The surface this binder covers is mostly helical, with nonpolar patches set among polar and charged side chains. It belongs to a Yersinia protein containing a tetratricopeptide repeat group 5 domain, and a 91-residue minibinder meets it through its second and third helices. The structures and binding effects described here are model predictions, not experimental findings.

Target sequence: MKHSIDSLKELGRYDDAVAMAQNLLRSDPDNAILLYKIASLYDVQGLELQAIPFYRAAIEHNLAGKELQEAYLGLGSTYRALGLYQESLNTFDAALVRFPQAKEITLFRAMTLYNLGETKEAVAALLILLAETSNHQDISLYQKAIRQYATDLDRIG

Starting binder: MSSDDSYERLREALLAIAEAALREAENGQISRYDLLKAQAEILAIIADRLKRSGGSEEEKEEYRELIRAVQERFREIREVLEEVQRRRRRR

In silico complex, binder last:
């Protein structure tokens, strides 16, 4: 059976996976999926900075679908981990234009907002996310109230 | 010569590598993939220094500024390469 880039990654054969992707890029240098896979291979090895140019290139070359959503999450999370909070926020904002229902991106964006000192916006986003995603019966009873208070956490009366 | 000068020497060395890449892009002598690889290798060097800097926020912020500078410079170089490639296609 012939190995794919993904199967080599699952086996932990990262150098082999990267070499395969690099070879395929020689004849298809703007292939967004291949660029995304290289970025992902850097990420799994803890080489997040090295992944950045490949994620950005994949996005610039019309990456689409689930891979695009995952690339935004990876890129924005890497910026946050490095303390590049504005770059992280910009990345997640761009992602939510394309994927307005990406609950995991909304979640990580809220953490970046906290890091930037935007605490009210962060708490509001997490409250709305909780109201939208909780299956807990007692929390669900208050979904309307949670959404109402999230729109203005300072409101009294 | 103190170890505190090492950041400035690193910055100068890395930006000089980017300037060499610019000249290659202007001459059409670098592929888009090789440009990304060069950027990734520069970022690997910065990552090594960021890990060694430990917990000092001032040192970390210097490396964050270097990451921003490298990202902007390579964006500019990529635009030059794309323009060179566009001119060759009009021939």
């Amino acid at each position: 059976m012939k190995h794919s880039i993904d199967s080599l990654k699952e086996l932990g054969r990262y150098d082999d996976a990267v070499a395969m992707a690099q070879n395929l890029l020689r004849s298809d240098p703007d292939n967004a999926i291949l660029l995304y896979k290289i970025a992902s291979l850097y990420d799994v090895q803890g080489l997040e900075l090295q992944a950045i140019p490949f994620y950005r290139a994949a996005i610039e070359h019309n990456l689409a679908g689930k891979e695009l959503q995952e690339a935004y999450l990876g890129l924005g999370s890497t910026y946050r981990a490095l303390g590049l909070y504005q770059e992280s926020l910009n990345t997640f904002d761009a992602a939510l234009v394309r994927f307005p229902q990406a609950k995991e991106i909304t979640l990580f964006r809220a953490m970046t907002l906290y890091n930037l000192g935007e605490t009210k916006e962060a708490v509001a986003a997490l409250l709305i996310l909780l109201a939208e995603t909780s299956n807990h019966q007692d929390i669900s009873l208050y979904q309307k109230a949670i959404r109402q208070y999230a729109t203005d956490l300072d409101r009294i009366g | 010569m103190s170890s505190d000068d090492s950041y400035e020497r690193l910055r100068e060395a890395l930006l000089a590598i980017a300037e060499a890449a610019l000249r290659e892009a202007e001459n059409g002598q670098i592929s888009r993939y090789d440009l990304l690889k060069a950027q990734a290798e520069i970022l690997a060097i910065i990552a090594d220094r960021l890990k060694r800097s430990g917990g000092s926020e001032e040192e970390k912020e210097e490396y964050r500024e270097l990451i921003r500078a490298v990202q902007e410079r390579f964006r500019e170089i990529r635009e030059v390469l794309e323009e060179v490639q566009r001119r060759r296609r009009r021939r």

Mutated residues always belong to the binder, and the starting design is the first running best.

In trial 1, what follows from Tyr33 to Phe, Lys37 to Leu and Arg64 to Val? On helix 2, Tyr33 hydrogen-bonds to target Gln22 and rests on Leu25 and Phe54, which Lys37 grazes. On helix 3, Arg64 bonds to the target's Leu82 backbone and meets Gly83 and Leu84.

Prediction: The set is tolerated, without displacing the running best. Phe33 keeps the packing, Leu37 stays marginal and Val64 retains only Leu84. Both hydrogen bonds may be dispensable, or a new salt bridge from binder Asp34 to target Arg26 may compensate.

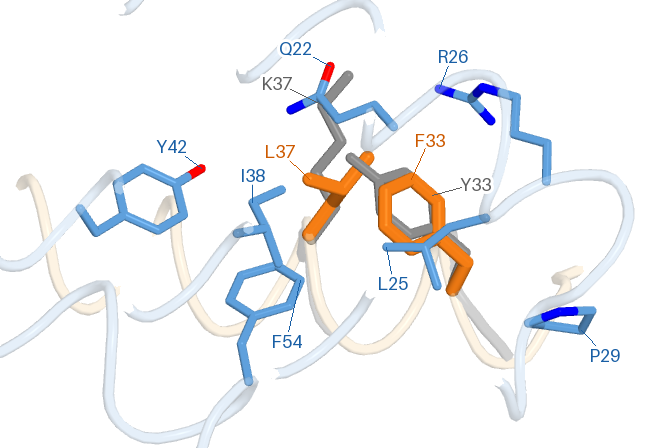
Tyr33 to Phe and Lys37 to Leu near Gln22, Leu25 and Phe54, with old side chains gray, new ones orange and target residues blue. Only one of the repeated predictions is pictured each time, with dashes for its possible hydrogen bonds; some don't hold up in repeat predictions, and the text doesn't count them.

What about Ala40 to His, Ala44 to Pro and Arg68 to Phe in trial 2? Both helix 2 alanines sit against target Gln50, while Arg68, on helix 3, covers Leu84 and pairs with Glu87.

Prediction: The combination is severely damaging, and no reliable binding arrangement emerges. Proline could disrupt the helix, histidine could crowd Gln50, and phenylalanine cannot form a salt bridge.

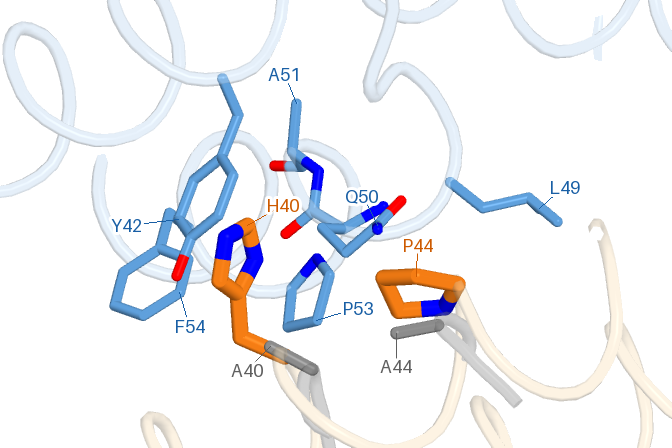
Ala40 to His and Ala44 to Pro near Gln50 and Phe54, overlaid on the earlier pose.

How does trial 3 fare with Arg32 to Asp and Gln71 to Met? Arg32, on helix 2, forms a salt bridge with target Asp30; Gln71, on helix 3, hydrogen-bonds to Tyr79.

Prediction: The computed effect is neutral, and the running best stays. Asp32 touches Pro29 and Met71 lies against Tyr79, suggesting that neither original polar interaction is essential.

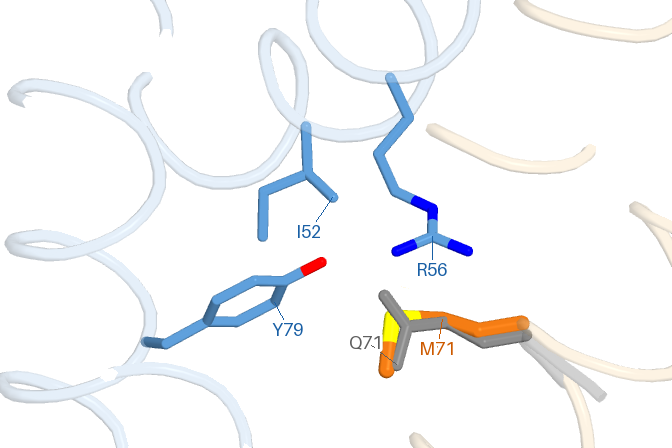
Gln71 to Met beside Ile52, Arg56 and Tyr79.

Trial 4 pairs Tyr33 to Phe with Ala40 to Asn: what happens? The old residues meet the target's Gln22, Leu25 and Phe54, and its Gln50, respectively.

Prediction: This variant underperforms in silico and is dropped. Asn40 bonds to the Gln50 backbone and touches Phe54, which Phe33 no longer reaches. The larger residue at 40 may unsettle the fit.

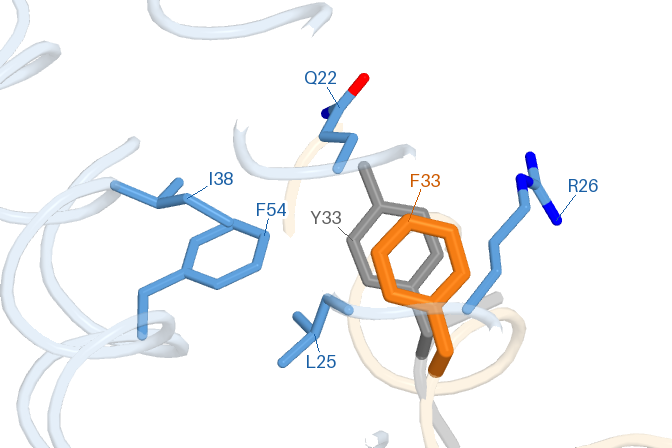
Tyr33 to Phe among Gln22, Leu25, Arg26 and Phe54.

What comes of Ala44 to Gly, Ile46 to Arg and Arg68 to Lys in trial 5? Ala44 meets target Gln50 and Arg68 meets Leu84 and Glu87; Ile46, on helix 2, has no lasting partner.

Prediction: The computed result is strongly unfavorable, with no dependable placement on the target. Glycine tends to weaken helices, and charge at 46 might disturb the binder's own packing.

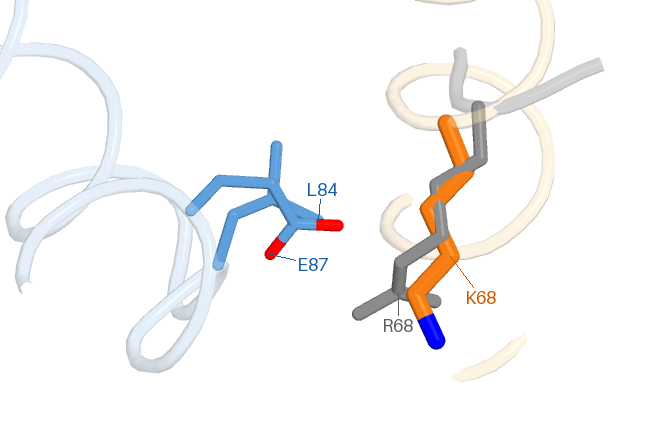
Arg68 to Lys near Leu84 and Glu87, overlaid on the earlier pose.

In trial 6, what do Tyr33 to Trp and Arg64 to Met bring? Tyr33 bonds to target Gln22 beside Leu25 and Phe54, and Arg64 to the Leu82 backbone.

Prediction: The pair underperforms in silico by a wide margin. Trp33 additionally reaches Val18 and Ile38, while Met64 keeps Gly83 and Leu84. Both hydrogen bonds go, but that was tolerated in trial 1, so the contacts leave the drop unexplained; tryptophan may be too bulky.

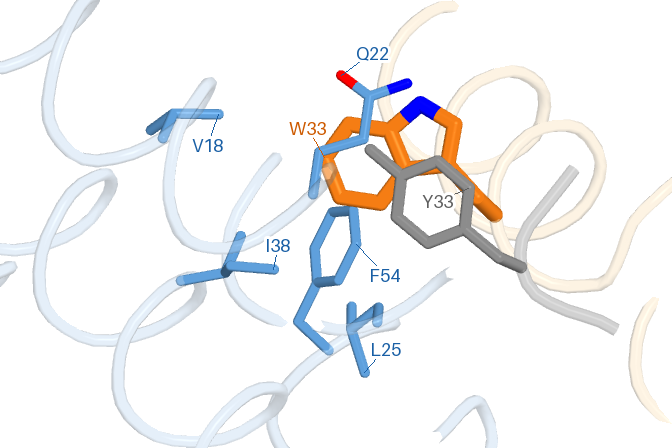
Tyr33 to Trp among Val18, Gln22, Leu25, Ile38 and Phe54.

Where do Tyr33 to Ile, Leu36 to Thr and Arg68 to Lys leave trial 7? Tyr33 occupies the target's Gln22, Leu25 and Phe54 patch; Leu36, a turn along, covers Pro53, Phe54 and Ala57; Arg68 pairs with Glu87.

Prediction: All three together are tolerated, but not adopted. Ile33 holds the same patch, Thr36 lets go of Ala57, and Lys68 touches Glu87 without a salt bridge. Enough packing apparently survives, and lysine alone probably does not explain trial 5.

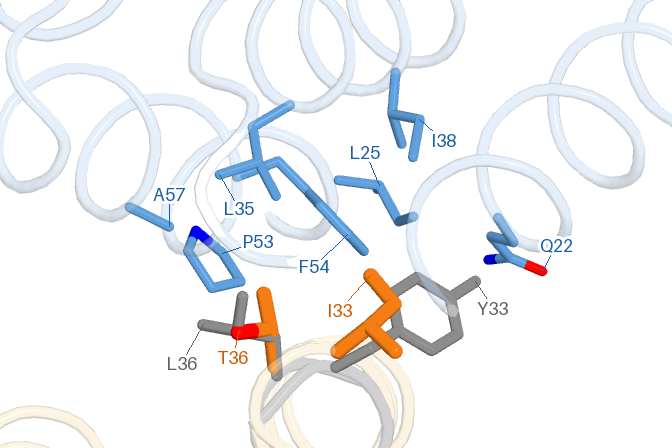
Tyr33 to Ile and Leu36 to Thr against Leu25, Pro53 and Phe54.

And Tyr33 to Met, Leu36 to Ser and Arg64 to Lys in trial 8? Tyr33 and Leu36 share target Phe54, while Arg64 holds the Leu82 backbone.

Prediction: The changes are highly damaging. The binder adopts another pose, where none of the three keeps a stable contact. Weakening several anchors at once may be responsible.

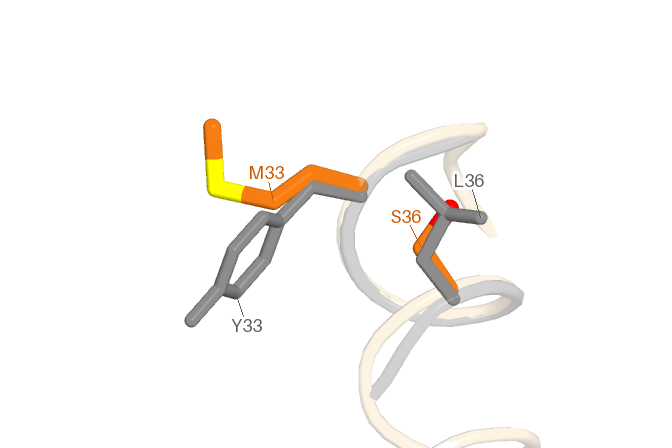
Tyr33 to Met and Leu36 to Ser, with the old binder overlaid on the new pose and no target residue near enough to draw.

What does trial 9 yield with Arg32 to Leu, Ala40 to Met and Arg68 to His? The arginines pair with target Asp30 and Glu87, and Ala40 faces Gln50.

Prediction: The trio is computed to be unfavorable and is discarded. Met40 spreads over Tyr42, Gln50 and Phe54, but Leu32 and His68 only brush the target. Crowding at 40 or the lost salt bridges could be the cost.

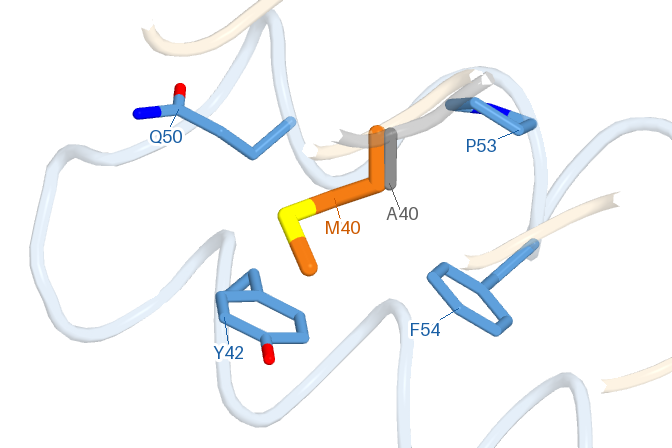
Ala40 to Met against Tyr42, Gln50 and Phe54.

In trial 10, how do Tyr33 to Phe and Arg75 to Asp perform? Tyr33 bonds to target Gln22 and covers Leu25 and Phe54; Arg75, on helix 3, has no consistent contact.

Prediction: The variant outperforms the start in silico and becomes the running best. Phe33 adds Ile38, and Asp75 forms a salt bridge with target Arg56. Since Phe33 came without improvement twice before, placing negative charge opposite Arg56 is the likelier cause, though it is not tested alone.

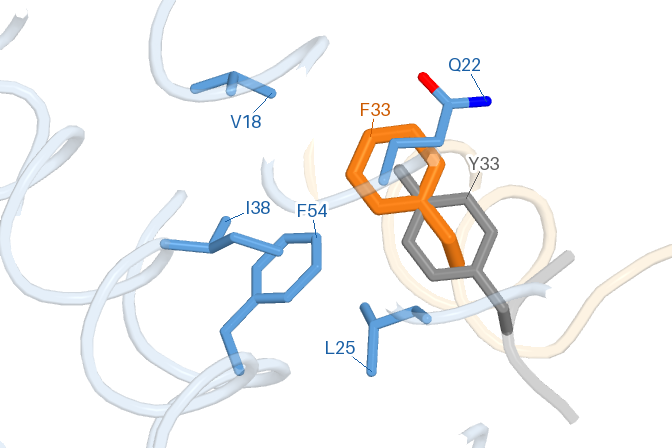
Tyr33 to Phe among Gln22, Leu25, Ile38 and Phe54.

What happens when trial 11 adds Arg32 to Leu, Leu36 to Ala and Leu43 to Met, all on helix 2? Arg32 now makes polar contacts with target Pro29, Asp30 and His61. Leu36 covers Pro53, Phe54 and Ala57, and Leu43 covers Leu49 and Pro53.

Prediction: The set is advantageous and is carried forward as the running best. Leu32 settles on Leu35, Ala57 and His61, Ala36 keeps Pro53 and Phe54, and Met43 keeps Leu49. Leu32 made little contact in trial 9, so shrinking residue 36 may open its way to Ala57.

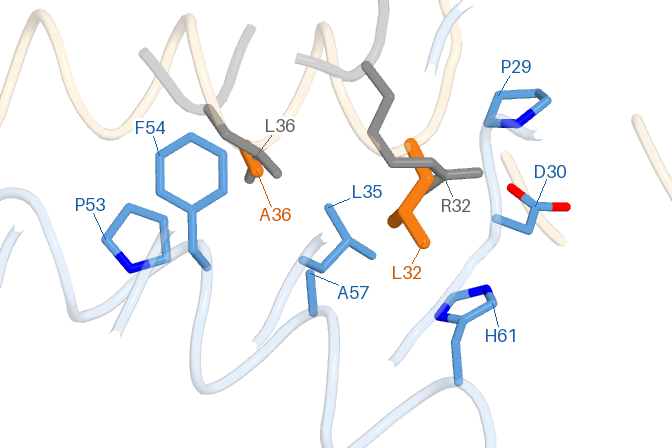
Arg32 to Leu and Leu36 to Ala near Leu35, Phe54, Ala57 and His61.

What of Ala40 to Ser and Glu41 to Gln in trial 12? Ala40 touches target Gln50 and Phe54; its neighbor Glu41 has no regular partner.

Prediction: Little changes in silico, so the running best stands. Ser40 keeps both contacts and bonds to the Gln50 backbone, while Gln41 stays unengaged. Serine seems small enough to fit.

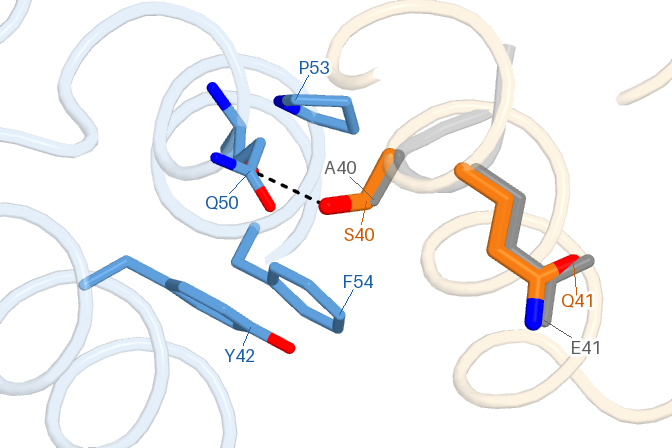
Ala40 to Ser and Glu41 to Gln near Gln50 and Phe54.

Trial 13 makes Lys37 to Leu and Arg90 to Ala: with what result? Lys37 skims target Phe54, and Arg90, ending helix 3, makes no lasting contact.

Prediction: Both are tolerated, and neither is kept. Leu37 packs against Phe54 and Ala90 stays free, but binder Phe33 loses Leu35 and Ile38, perhaps cancelling any gain.

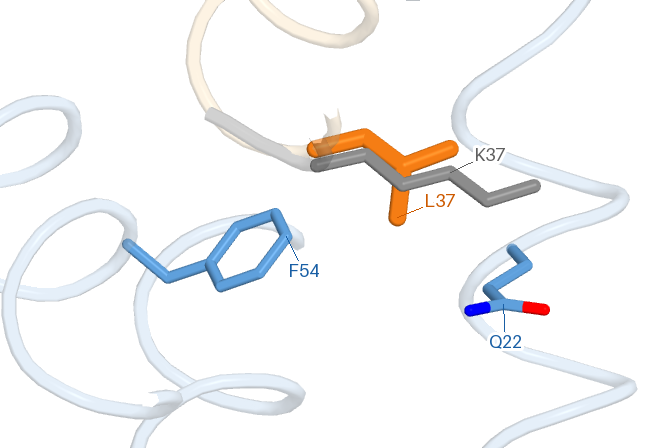
Lys37 to Leu near Gln22 and Phe54.

How does trial 14 respond to Asp4 to Glu, Ala40 to Ser and Gln71 to Leu? Asp4, on helix 1, is outside the interface. Ala40 meets target Gln50 and Phe54, and Gln71 touches Arg56 and bonds to Tyr79.

Prediction: The variant is computed to be level with the running best, which remains. Glu4 stays uninvolved, Ser40 bonds to the Gln50 backbone, and Leu71 rests on Tyr79, where nonpolar contact may suffice.

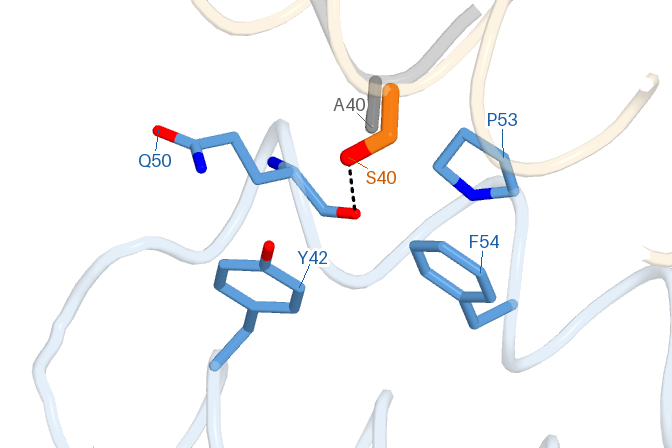
Ala40 to Ser beside Gln50 and Phe54.

What if trial 15 combines Ala40 to Ser and Gln71 to Leu with Glu57 to Pro? The first two face target Gln50 and Phe54, and Arg56 and Tyr79; Glu57, early in helix 3, has no steady partner.

Prediction: The set is tolerated, leaving the running best in place. Ser40 repeats its backbone bond, Leu71 only skims Tyr79, and Pro57 stays clear of the target. Proline generally costs less near a helix's start.

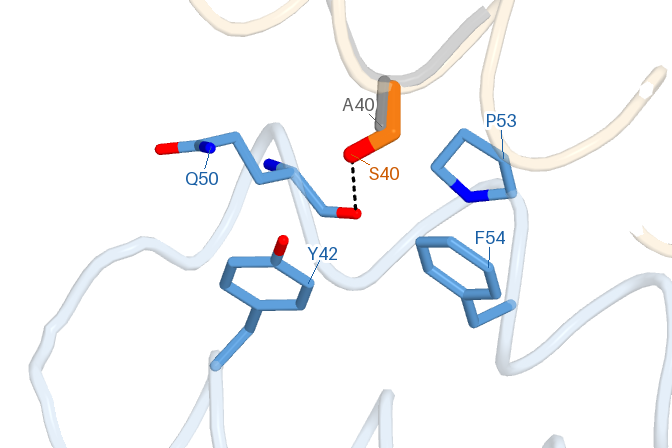
Ala40 to Ser near Gln50, Pro53 and Phe54.

In trial 16, what follows Ala44 to Ser, Ile67 to Thr and Arg68 to Lys? Ala44 meets target Gln50; Ile67, on helix 3, spans Leu49 and Leu84; Arg68 pairs with Glu87.

Prediction: The design underperforms in silico and is set aside. Ser44 keeps Gln50, but Thr67 loses Leu84, Lys68 lacks the salt bridge, and binder Ala47 leaves Leu49. More polar residues probably suit this leucine patch poorly.

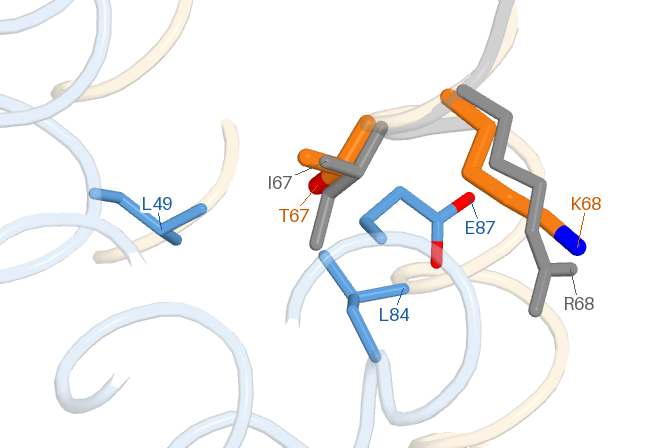
Ile67 to Thr and Arg68 to Lys near Leu49, Leu84 and Glu87.

What do Ser31 to Thr, Lys37 to Leu and Gln71 to Leu do in trial 17? Ser31, in a loop, grazes target Pro29, Lys37 grazes Phe54, and Gln71 meets Arg56 and Tyr79.

Prediction: The computed outcome is essentially unchanged, and nothing is adopted. Thr31 and Leu37 firm up their contacts and Leu71 keeps its packing, but binder Phe33 again loses Leu35 and Ile38, a possible trade-off.

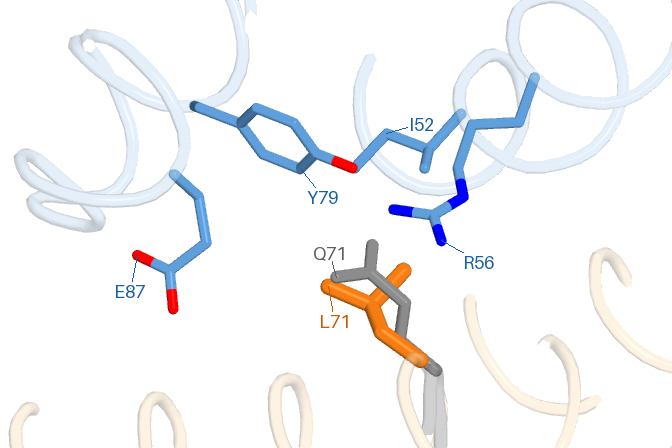
Gln71 to Leu beside Arg56 and Tyr79.

How do Leu32 to Phe and Ile46 to Met fare in trial 18? Leu32 lies on target Leu35, Ala57 and His61, and Ile46 just reaches Leu49.

Prediction: The pair is damaging and is not kept. Phe32 retains His61 but exchanges Leu35 and Ala57 for Asp30, while Met46 stays marginal. The ring may not fit leucine's niche.

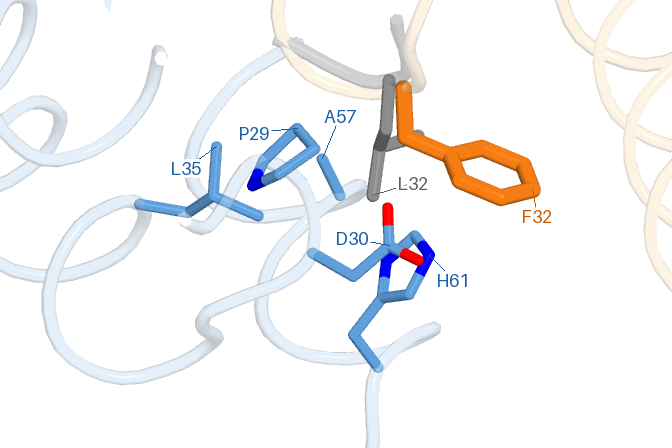
Leu32 to Phe among Asp30, Leu35, Ala57 and His61.

The best design overall comes from trial 11. It carries Leu32, Phe33, Ala36, Met43 and Asp75, outperforms the start in silico, and has a confidently predicted interface.

Final binder: MSSDDSYERLREALLAIAEAALREAENGQISLFDLAKAQAEIMAIIADRLKRSGGSEEEKEEYRELIRAVQERFDEIREVLEEVQRRRRRR

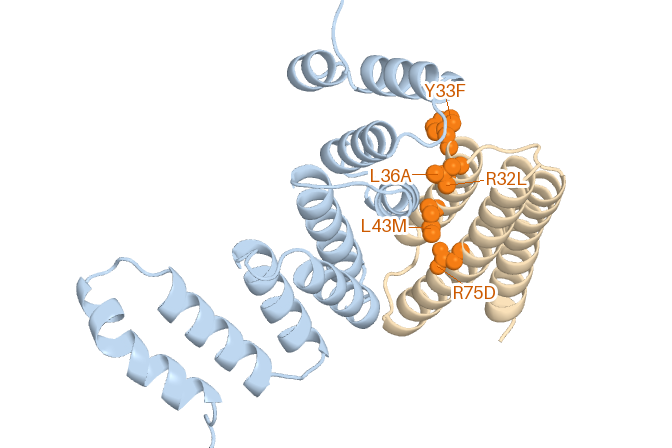
The final complex, with the target pale blue, the binder pale orange and the changed side chains as orange spheres.

So what does this target want? On binder helix 2, the predictions favor nonpolar packing: leucine at 32 beside alanine at 36, phenylalanine at 33 against target Leu25, Ile38 and Phe54, and methionine at 43 against Leu49. Position 40 appears to need alanine or serine, and 44 is best left as alanine. On helix 3, they favor Ile67 across target Leu49 and Leu84, Arg68 opposite Glu87, and Asp75 opposite Arg56. Arg64 and Gln71 supply hydrogen bonds that seem replaceable.

Because mutations always come in groups, the warnings are inferences. The predictions disfavor larger residues at 40, proline or glycine at 44, tryptophan at 33, phenylalanine at 32, and a more polar surface facing Leu49 and Leu84.